# Design review: a nanobody against an actinomycete DUF3052 protein

The starting design is a 123-residue nanobody (VHH) that sits with all three CDR loops against a DUF3052 family protein from Actinomycetes. Every structure here is a model, and every effect on binding is a computed assessment of the interface, not a measurement.

Target sequence: MVVQELGWDDDVDDDVRAAIEEQIGADLVDEESDEIVDVVLLWWREEDGDLVDALISAIGPLADNGVVWVCSPKTGRDGHVEPSEIAEAAPTVGLSQTSNVAVGEQWAGARLVAPKTVKSKR

Starting design: QVQLVESGGGLVQAGGSLRLSCAASGRTSGIFYVGWFRQAPGKERESVAAIVIKLDGTHYADSVKGRFTISRDNSKNTVYLQMNSLKPEDTAVYYCAAVDPYDVSPKRPDYYWGQGTQVTVSS

Residues are numbered sequentially along each chain, not by an antibody scheme. The site centres on the target's helical stretch from Asp53 to Gly60. In CDR1, Phe32 covers target Ile56, Ile59 and Gly60, with Tyr33 also resting on Ile56. In CDR2, Lys54 hydrogen-bonds to the target backbone at the end of that helix, while Val52, Leu55 and His59 meet target Thr92 to Leu95. CDR3 lies along target Asp53 and Ser57 and reaches out to target Glu31, Asp34, Trp44 and Asp48.

## Step 1: p.Lys107Gly

With p.Lys107Gly in CDR3, the modelled interface is about as good as before. The lysine lies against target Trp44, forms a salt bridge with Asp48 and shares a main-chain hydrogen bond with Ala54. Glycine only grazes the target helix, so those interactions seem to bring little net benefit at this stage. The starting sequence remains the working design.

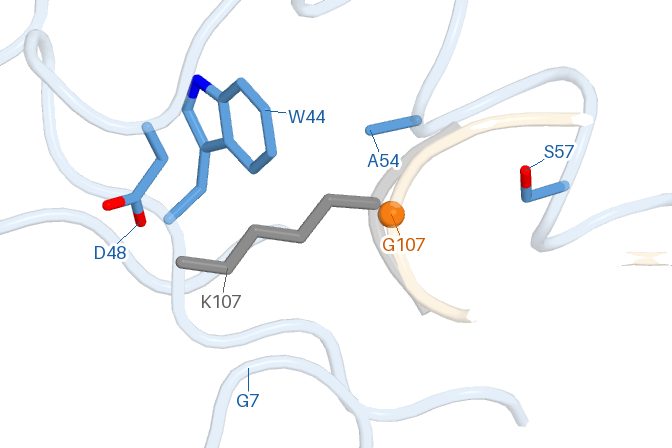
The p.Lys107Gly site, with the old side chain in gray, the new residue in orange and target residues, including Trp44, Asp48 and Ala54, in blue. The close-ups each come from a single predicted structure, whose polar contacts are dashed; the description keeps to bonds found in a majority of the models.

## Step 2: p.Leu55Lys

The CDR2 replacement p.Leu55Lys is predicted to destabilize the complex. Leucine nestles against target Ile59, Gly94 and Leu95, whereas the lysine variant cannot be placed reliably. A charge is probably a poor match for this nonpolar patch, and leucine stays.

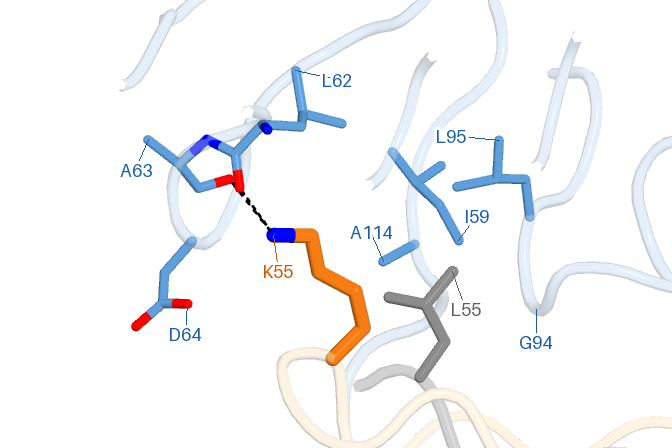
The p.Leu55Lys site, with target residues including Ile59, Gly94 and Leu95.

## Step 3: p.Pro106Ala + p.Lys107Arg

Together, p.Pro106Ala + p.Lys107Arg in CDR3 are expected neither to help nor to hurt. Alanine takes over the proline's contact with target Glu31, and arginine preserves the salt bridge to target Asp48. The contact with target Trp44 disappears, as do the main-chain hydrogen bonds from binder positions 107 and 108 to target Ala54 and Ser57, respectively. The two replacements could each be neutral or could offset one another. Neither is carried forward.

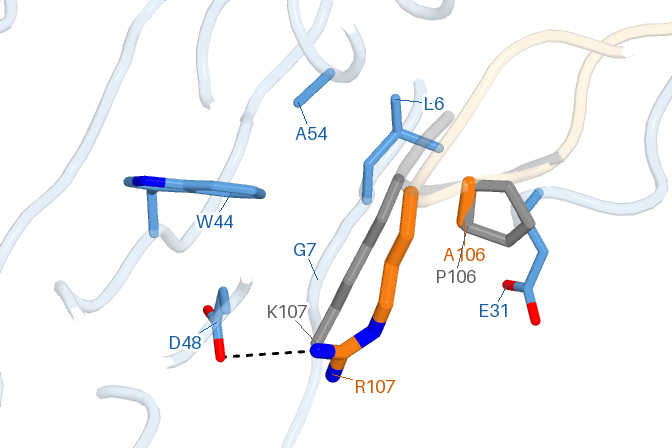
The p.Pro106Ala + p.Lys107Arg pair, with target residues including Glu31, Trp44 and Asp48.

## Step 4: p.Asp103Asn

The modelled interface improves with p.Asp103Asn, which enters the working design. Neither residue at this CDR3 position touches the target consistently. Binder Tyr102 leaves target Asp34, but that also happens in step 1 without benefit, so the contacts do not explain the gain. Removing a negative charge may simply suit an acidic target.

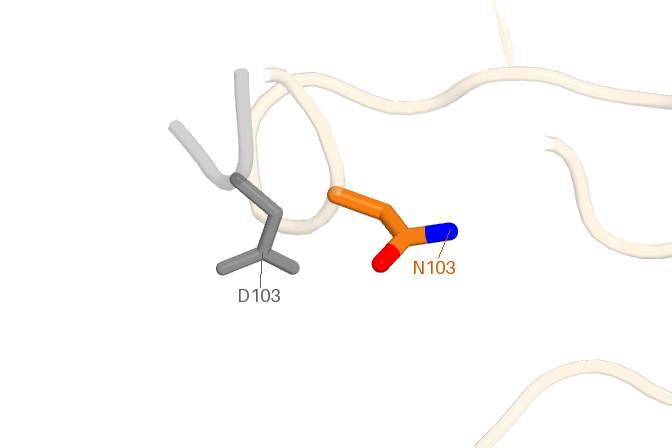
The p.Asp103Asn site, with no target residue near enough to draw.

## Step 5: p.Arg108Lys

Predicted stability is essentially unchanged by p.Arg108Lys in CDR3. The arginine's main chain hydrogen-bonds to target Ser57, while lysine only brushes target Asp53 and Ser57. That bond appears dispensable when a long, positive side chain remains. The working design keeps arginine.

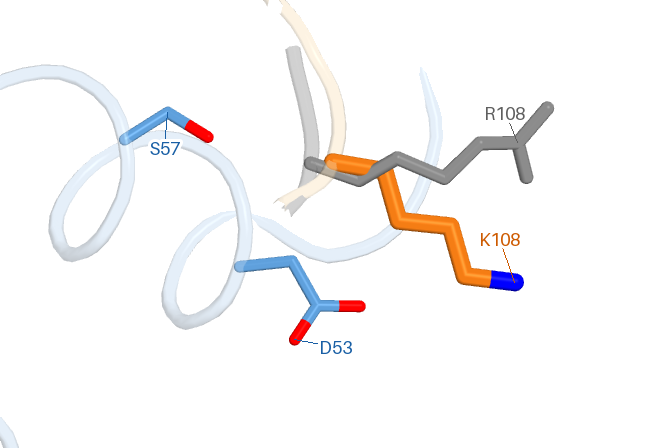
The p.Arg108Lys site beside target Asp53 and Ser57.

## Step 6: p.Gly57Ala

In CDR2, p.Gly57Ala is expected to help, and it is adopted. Glycine has no lasting contact with the target, and alanine makes only a glancing one with target Gly94. So light a touch is an incomplete explanation. Alanine also restricts backbone motion, which might steady the loop carrying binder Lys54 and Leu55.

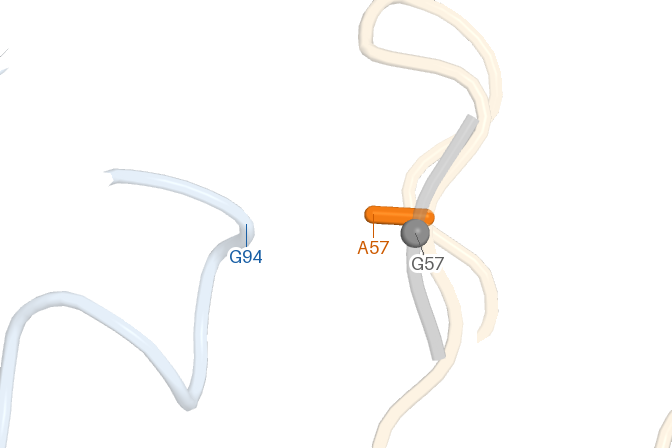
The p.Gly57Ala site beside target Gly94.

## Step 7: p.Ser105Ala

The modelled interface holds level with p.Ser105Ala, so serine is retained. This CDR3 position hydrogen-bonds to target Ser57 through its main chain, which alanine can do too, suggesting that the hydroxyl is unnecessary. Binder Lys107 also comes near the similarly charged target Arg45, at no evident net cost.

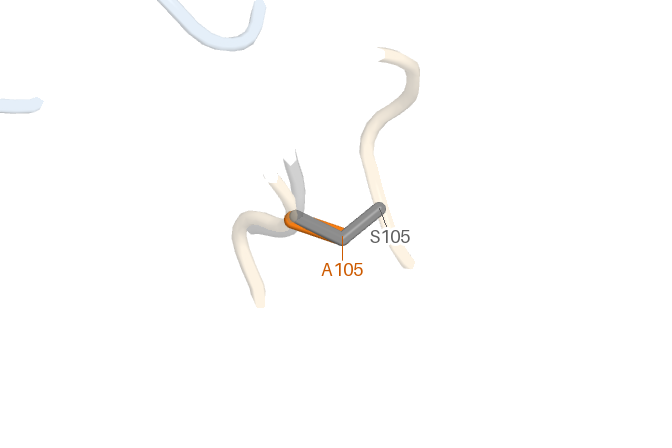
The p.Ser105Ala site, with no target residue within drawing range.

## Step 8: p.Lys54Thr

With p.Lys54Thr in CDR2, the modelled interface deteriorates. Lysine hydrogen-bonds to the backbone of target Ile59, Gly60 and Leu62, a natural role for an amino group at the end of a helix, where carbonyl oxygens are exposed. Threonine makes none of these bonds and merely skims target Asp64, while binder Leu55 loses target Ile59. The shorter, neutral side chain probably cannot cap the helix, and lysine stays.

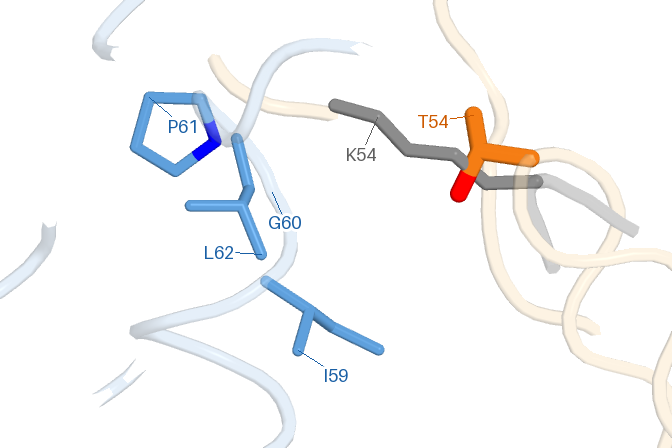
The p.Lys54Thr site with target Ile59, Gly60, Pro61 and Leu62.

## Step 9: p.Val99Leu + p.Pro106Gln

The CDR3 pair p.Val99Leu + p.Pro106Gln is predicted to destabilize the complex severely and is discarded. Both positions keep their partners, target Ile56 and Glu31 respectively. The losses appear at target Asp53, which gives up its contact with binder Arg108 and its hydrogen bond with binder Tyr111. A bulkier leucine or the loss of proline's rigidity could disturb the loop, but their effects cannot be separated.

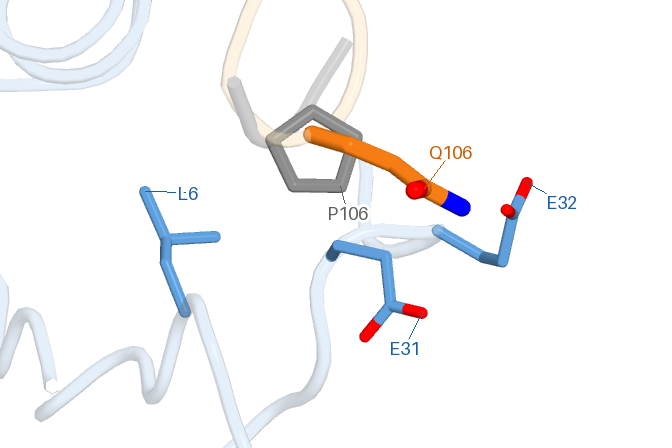
The p.Pro106Gln site with target Leu6, Glu31 and Glu32.

## Step 10: p.Val104Asn

The replacement p.Val104Asn is predicted to stabilize the complex and joins the working design. At this CDR3 position, valine simply rests against target Ser57. Asparagine keeps that contact and adds hydrogen bonds to the serine's side chain and backbone. Giving this polar residue a polar partner plausibly outweighs the contacts lost between binder Phe32 and target Ile59 and between binder Arg108 and target Asp53.

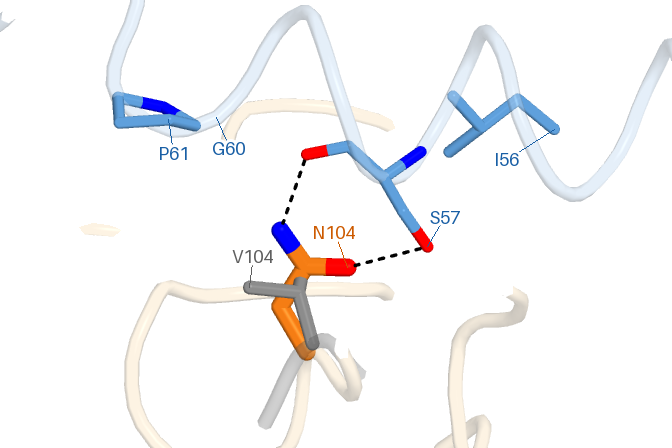
The p.Val104Asn site with target Ile56, Ser57, Gly60 and Pro61.

## Step 11: p.Arg108Lys

Repeated on the current working design, p.Arg108Lys makes no appreciable difference to predicted binding. This time lysine preserves the main-chain bond to target Ser57, and binder Phe32 regains target Ile59. The two basic residues look largely interchangeable here, and arginine remains.

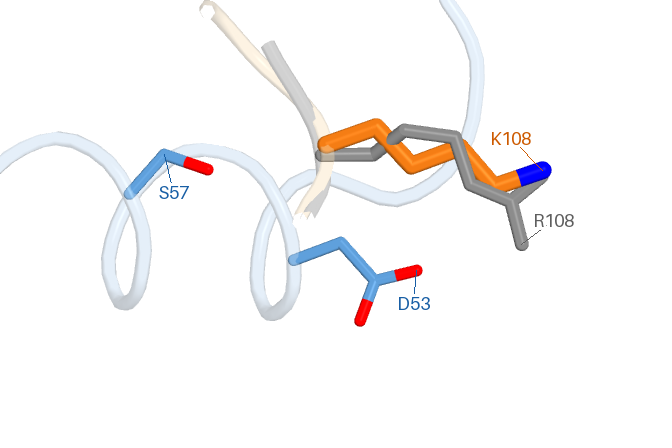
The p.Arg108Lys replacement with target Asp53 and Ser57.

## Step 12: p.Arg108Asn

At the same position, p.Arg108Asn is expected to hurt and is not kept. Asparagine makes no sustained contact, and target Ser57 loses backbone-mediated hydrogen bonds with binder positions 104, 105 and 108. Binder Pro109 leaves target Ile56, while binder Pro106 picks up target Leu42 and Ala54. Since lysine is tolerated, length or positive charge at position 108 probably helps seat this stretch of CDR3.

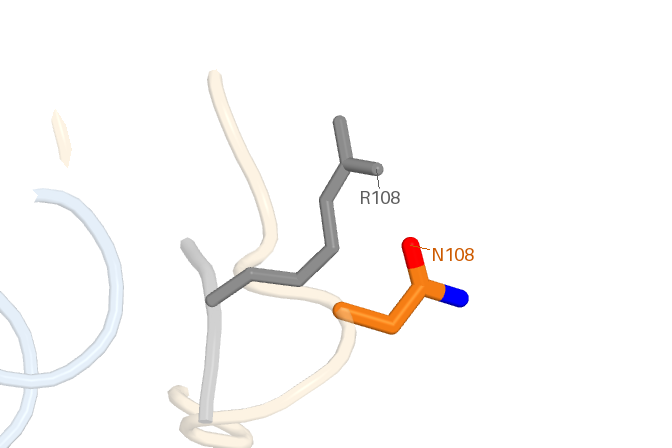
The p.Arg108Asn site, with the old binder overlaid on the new pose and no target residue close enough to draw.

## Step 13: p.Phe32Val

The modelled interface deteriorates sharply with p.Phe32Val in CDR1. The phenyl ring covers target Ile56 and Gly60, whereas valine hardly reaches Gly60. Binder Lys54 also loses its hydrogen bond to target Ile59, and binder Asn104 loses those to target Ser57. A glycine leaves room on a helix surface, and valine is probably too small to fill it. Phenylalanine is retained.

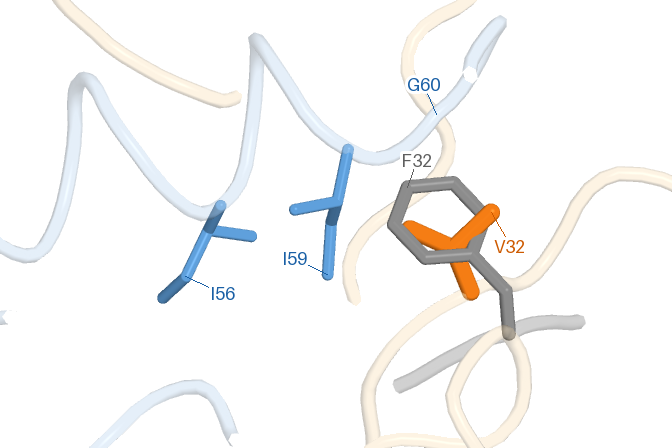
The p.Phe32Val site with target Ile56, Ile59 and Gly60.

## Step 14: p.Phe32Asp

The replacement p.Phe32Asp is expected to hurt greatly and is dropped. No dependable binding geometry emerges, so there are no new contacts to compare. A likely cause is that a carboxylate, which is costly to remove from water, replaces the ring over nonpolar target Ile56 and Gly60.

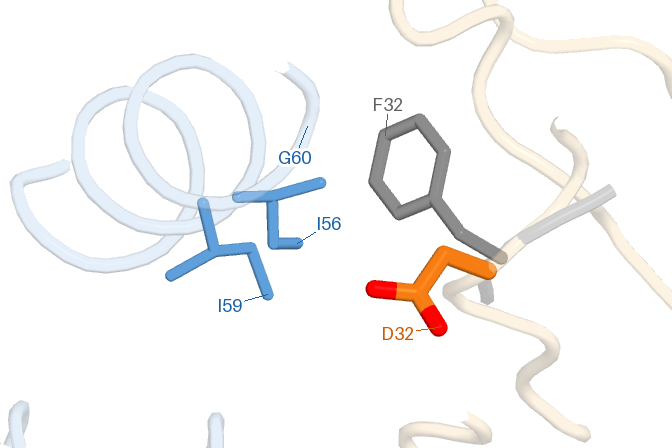
The p.Phe32Asp site with target Ile56, Ile59 and Gly60.

## Step 15: p.Phe32Asn

A large destabilization is predicted for p.Phe32Asn. Asparagine hydrogen-bonds to the backbone of target Ile59, but the nanobody shifts, and binder Lys54 and Leu55 lose their hold on that residue. Binder Pro101, Tyr102 and Pro106 gain contacts with target Gly60, Pro61 and Trp44, respectively, without making up the difference. Small nonpolar, charged and neutral polar residues all fare poorly here, which points to the ring's size and shape as well as its hydrophobicity. Phe32 stays.

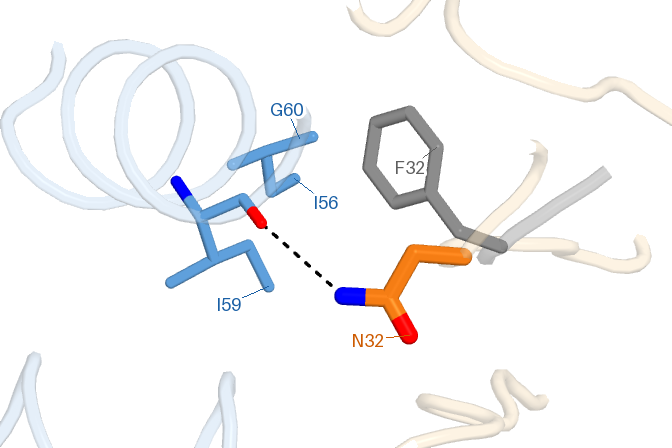
The p.Phe32Asn site with target Ile56, Ile59 and Gly60.

## Step 16: p.Ser105Arg

With p.Ser105Arg in CDR3, the modelled interface improves, and the replacement is carried forward. The main-chain bond to target Ser57 persists, and binder Lys107 gains a contact with target Leu42. The arginine side chain itself has no evident partner. Because alanine is neutral here, the benefit may come from longer-range attraction to the acidic target or from a small adjustment of the loop.

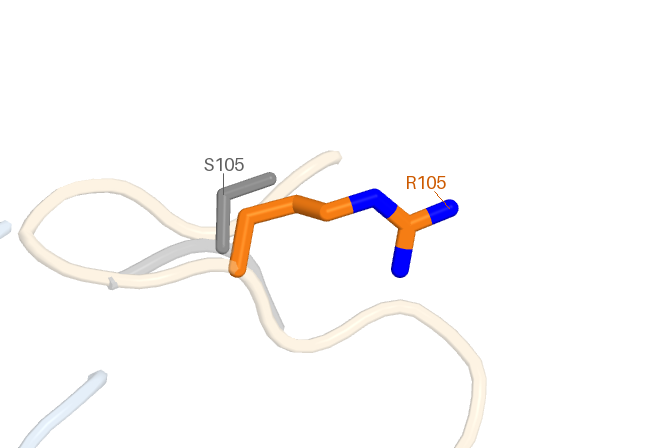
The p.Ser105Arg site, with no target residue near enough to appear.

## Step 17: p.Leu55Tyr + p.Lys107Arg

The combination p.Leu55Tyr + p.Lys107Arg is predicted to stabilize the complex, and both replacements enter the working design. In CDR2, tyrosine keeps leucine's contacts with target Ile59, Gly94 and Leu95 and extends to Ala114 and Pro115, although binder Lys54 no longer rests against target Ile59.

In CDR3, Lys107 by now lies against target Gly7, Leu42 and Trp44, without its original salt bridge. Arginine trades target Trp44 for Leu6, preserves the main-chain bond to Ala54 and forms a salt bridge with Glu31. Both the broader aromatic contact and the new ion pair are plausible contributors, but neither replacement is tested alone.

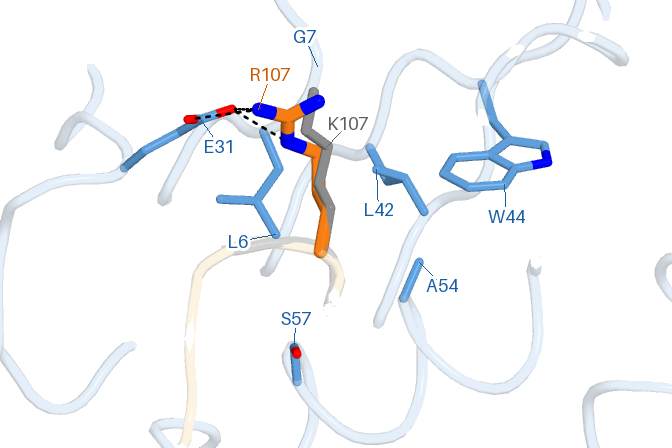
The p.Lys107Arg site, with target residues including Leu6, Gly7, Glu31, Leu42 and Ala54.

## Step 18: p.Tyr33Ile

In CDR1, p.Tyr33Ile is expected to hurt substantially, and tyrosine is kept. Isoleucine still touches target Ile56, but CDR3 rearranges. Binder Pro101 moves onto target Ile56, binder Tyr102 contacts and hydrogen-bonds to target Gly60, and binder Asn104 lets go of target Ser57 entirely. Tyr33 may therefore support the neighbouring loop as well as covering the target.

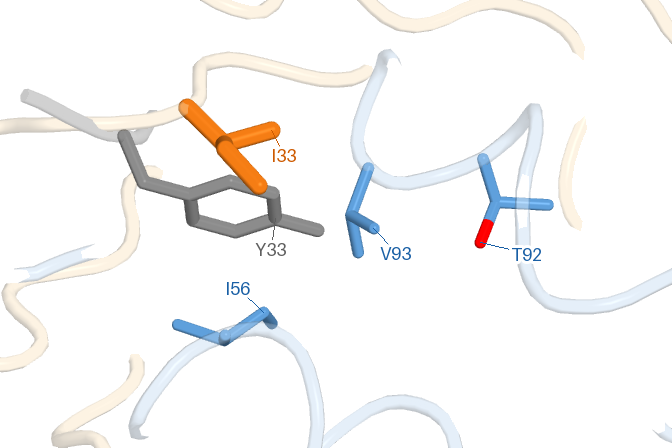
The p.Tyr33Ile site with target Ile56, Thr92 and Val93.

## The resulting design

The best design carries p.Leu55Tyr + p.Gly57Ala + p.Asp103Asn + p.Val104Asn + p.Ser105Arg + p.Lys107Arg. Its interface is modelled with confidence and is predicted to be far better than the starting one.

Final sequence: QVQLVESGGGLVQAGGSLRLSCAASGRTSGIFYVGWFRQAPGKERESVAAIVIKYDATHYADSVKGRFTISRDNSKNTVYLQMNSLKPEDTAVYYCAAVDPYNNRPRRPDYYWGQGTQVTVSS

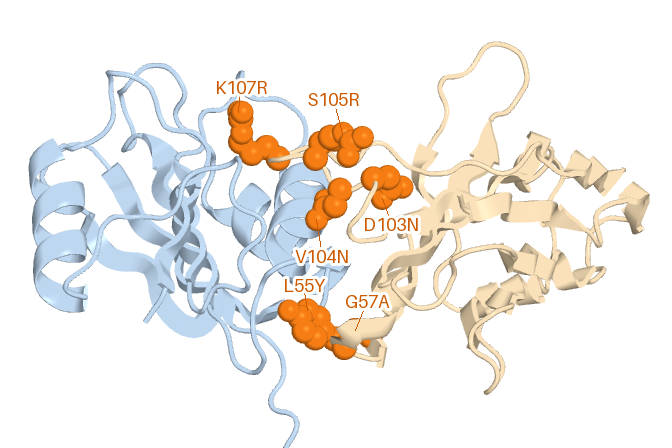
The whole final complex, with the target in pale blue, the binder in pale orange and side chains that differ from the start as orange spheres.

## What this target wants from a binder

The predictions favor aromatic residues at binder positions 32 and 33, over the helix face formed by target Ile56, Ile59 and Gly60. Beside them, they favor a lysine at 54 to reach the backbone at the helix end, and an asparagine at 104 to hydrogen-bond with target Ser57. Binder position 55 suits a hydrophobic or aromatic side chain against target Gly94 and Leu95. Tyrosine there is favored jointly with an arginine at 107 that reaches target Glu31.

Around this core, the models prefer alanine to glycine at binder position 57, and a more positive CDR3: asparagine in place of aspartate at 103, arginine at 105, and arginine or lysine at 108. Charge is not a universal explanation, since removing the starting Lys107 has little computed effect.

The predictions argue against smaller, nonaromatic residues at binder positions 32 and 33, short neutral ones at 54 and 108, lysine at 55, and leucine at 99 combined with glutamine at 106. Several of these disturb contacts made by other binder residues, so a replacement is best judged by whether the modelled loops as a whole keep their hold on the target helix.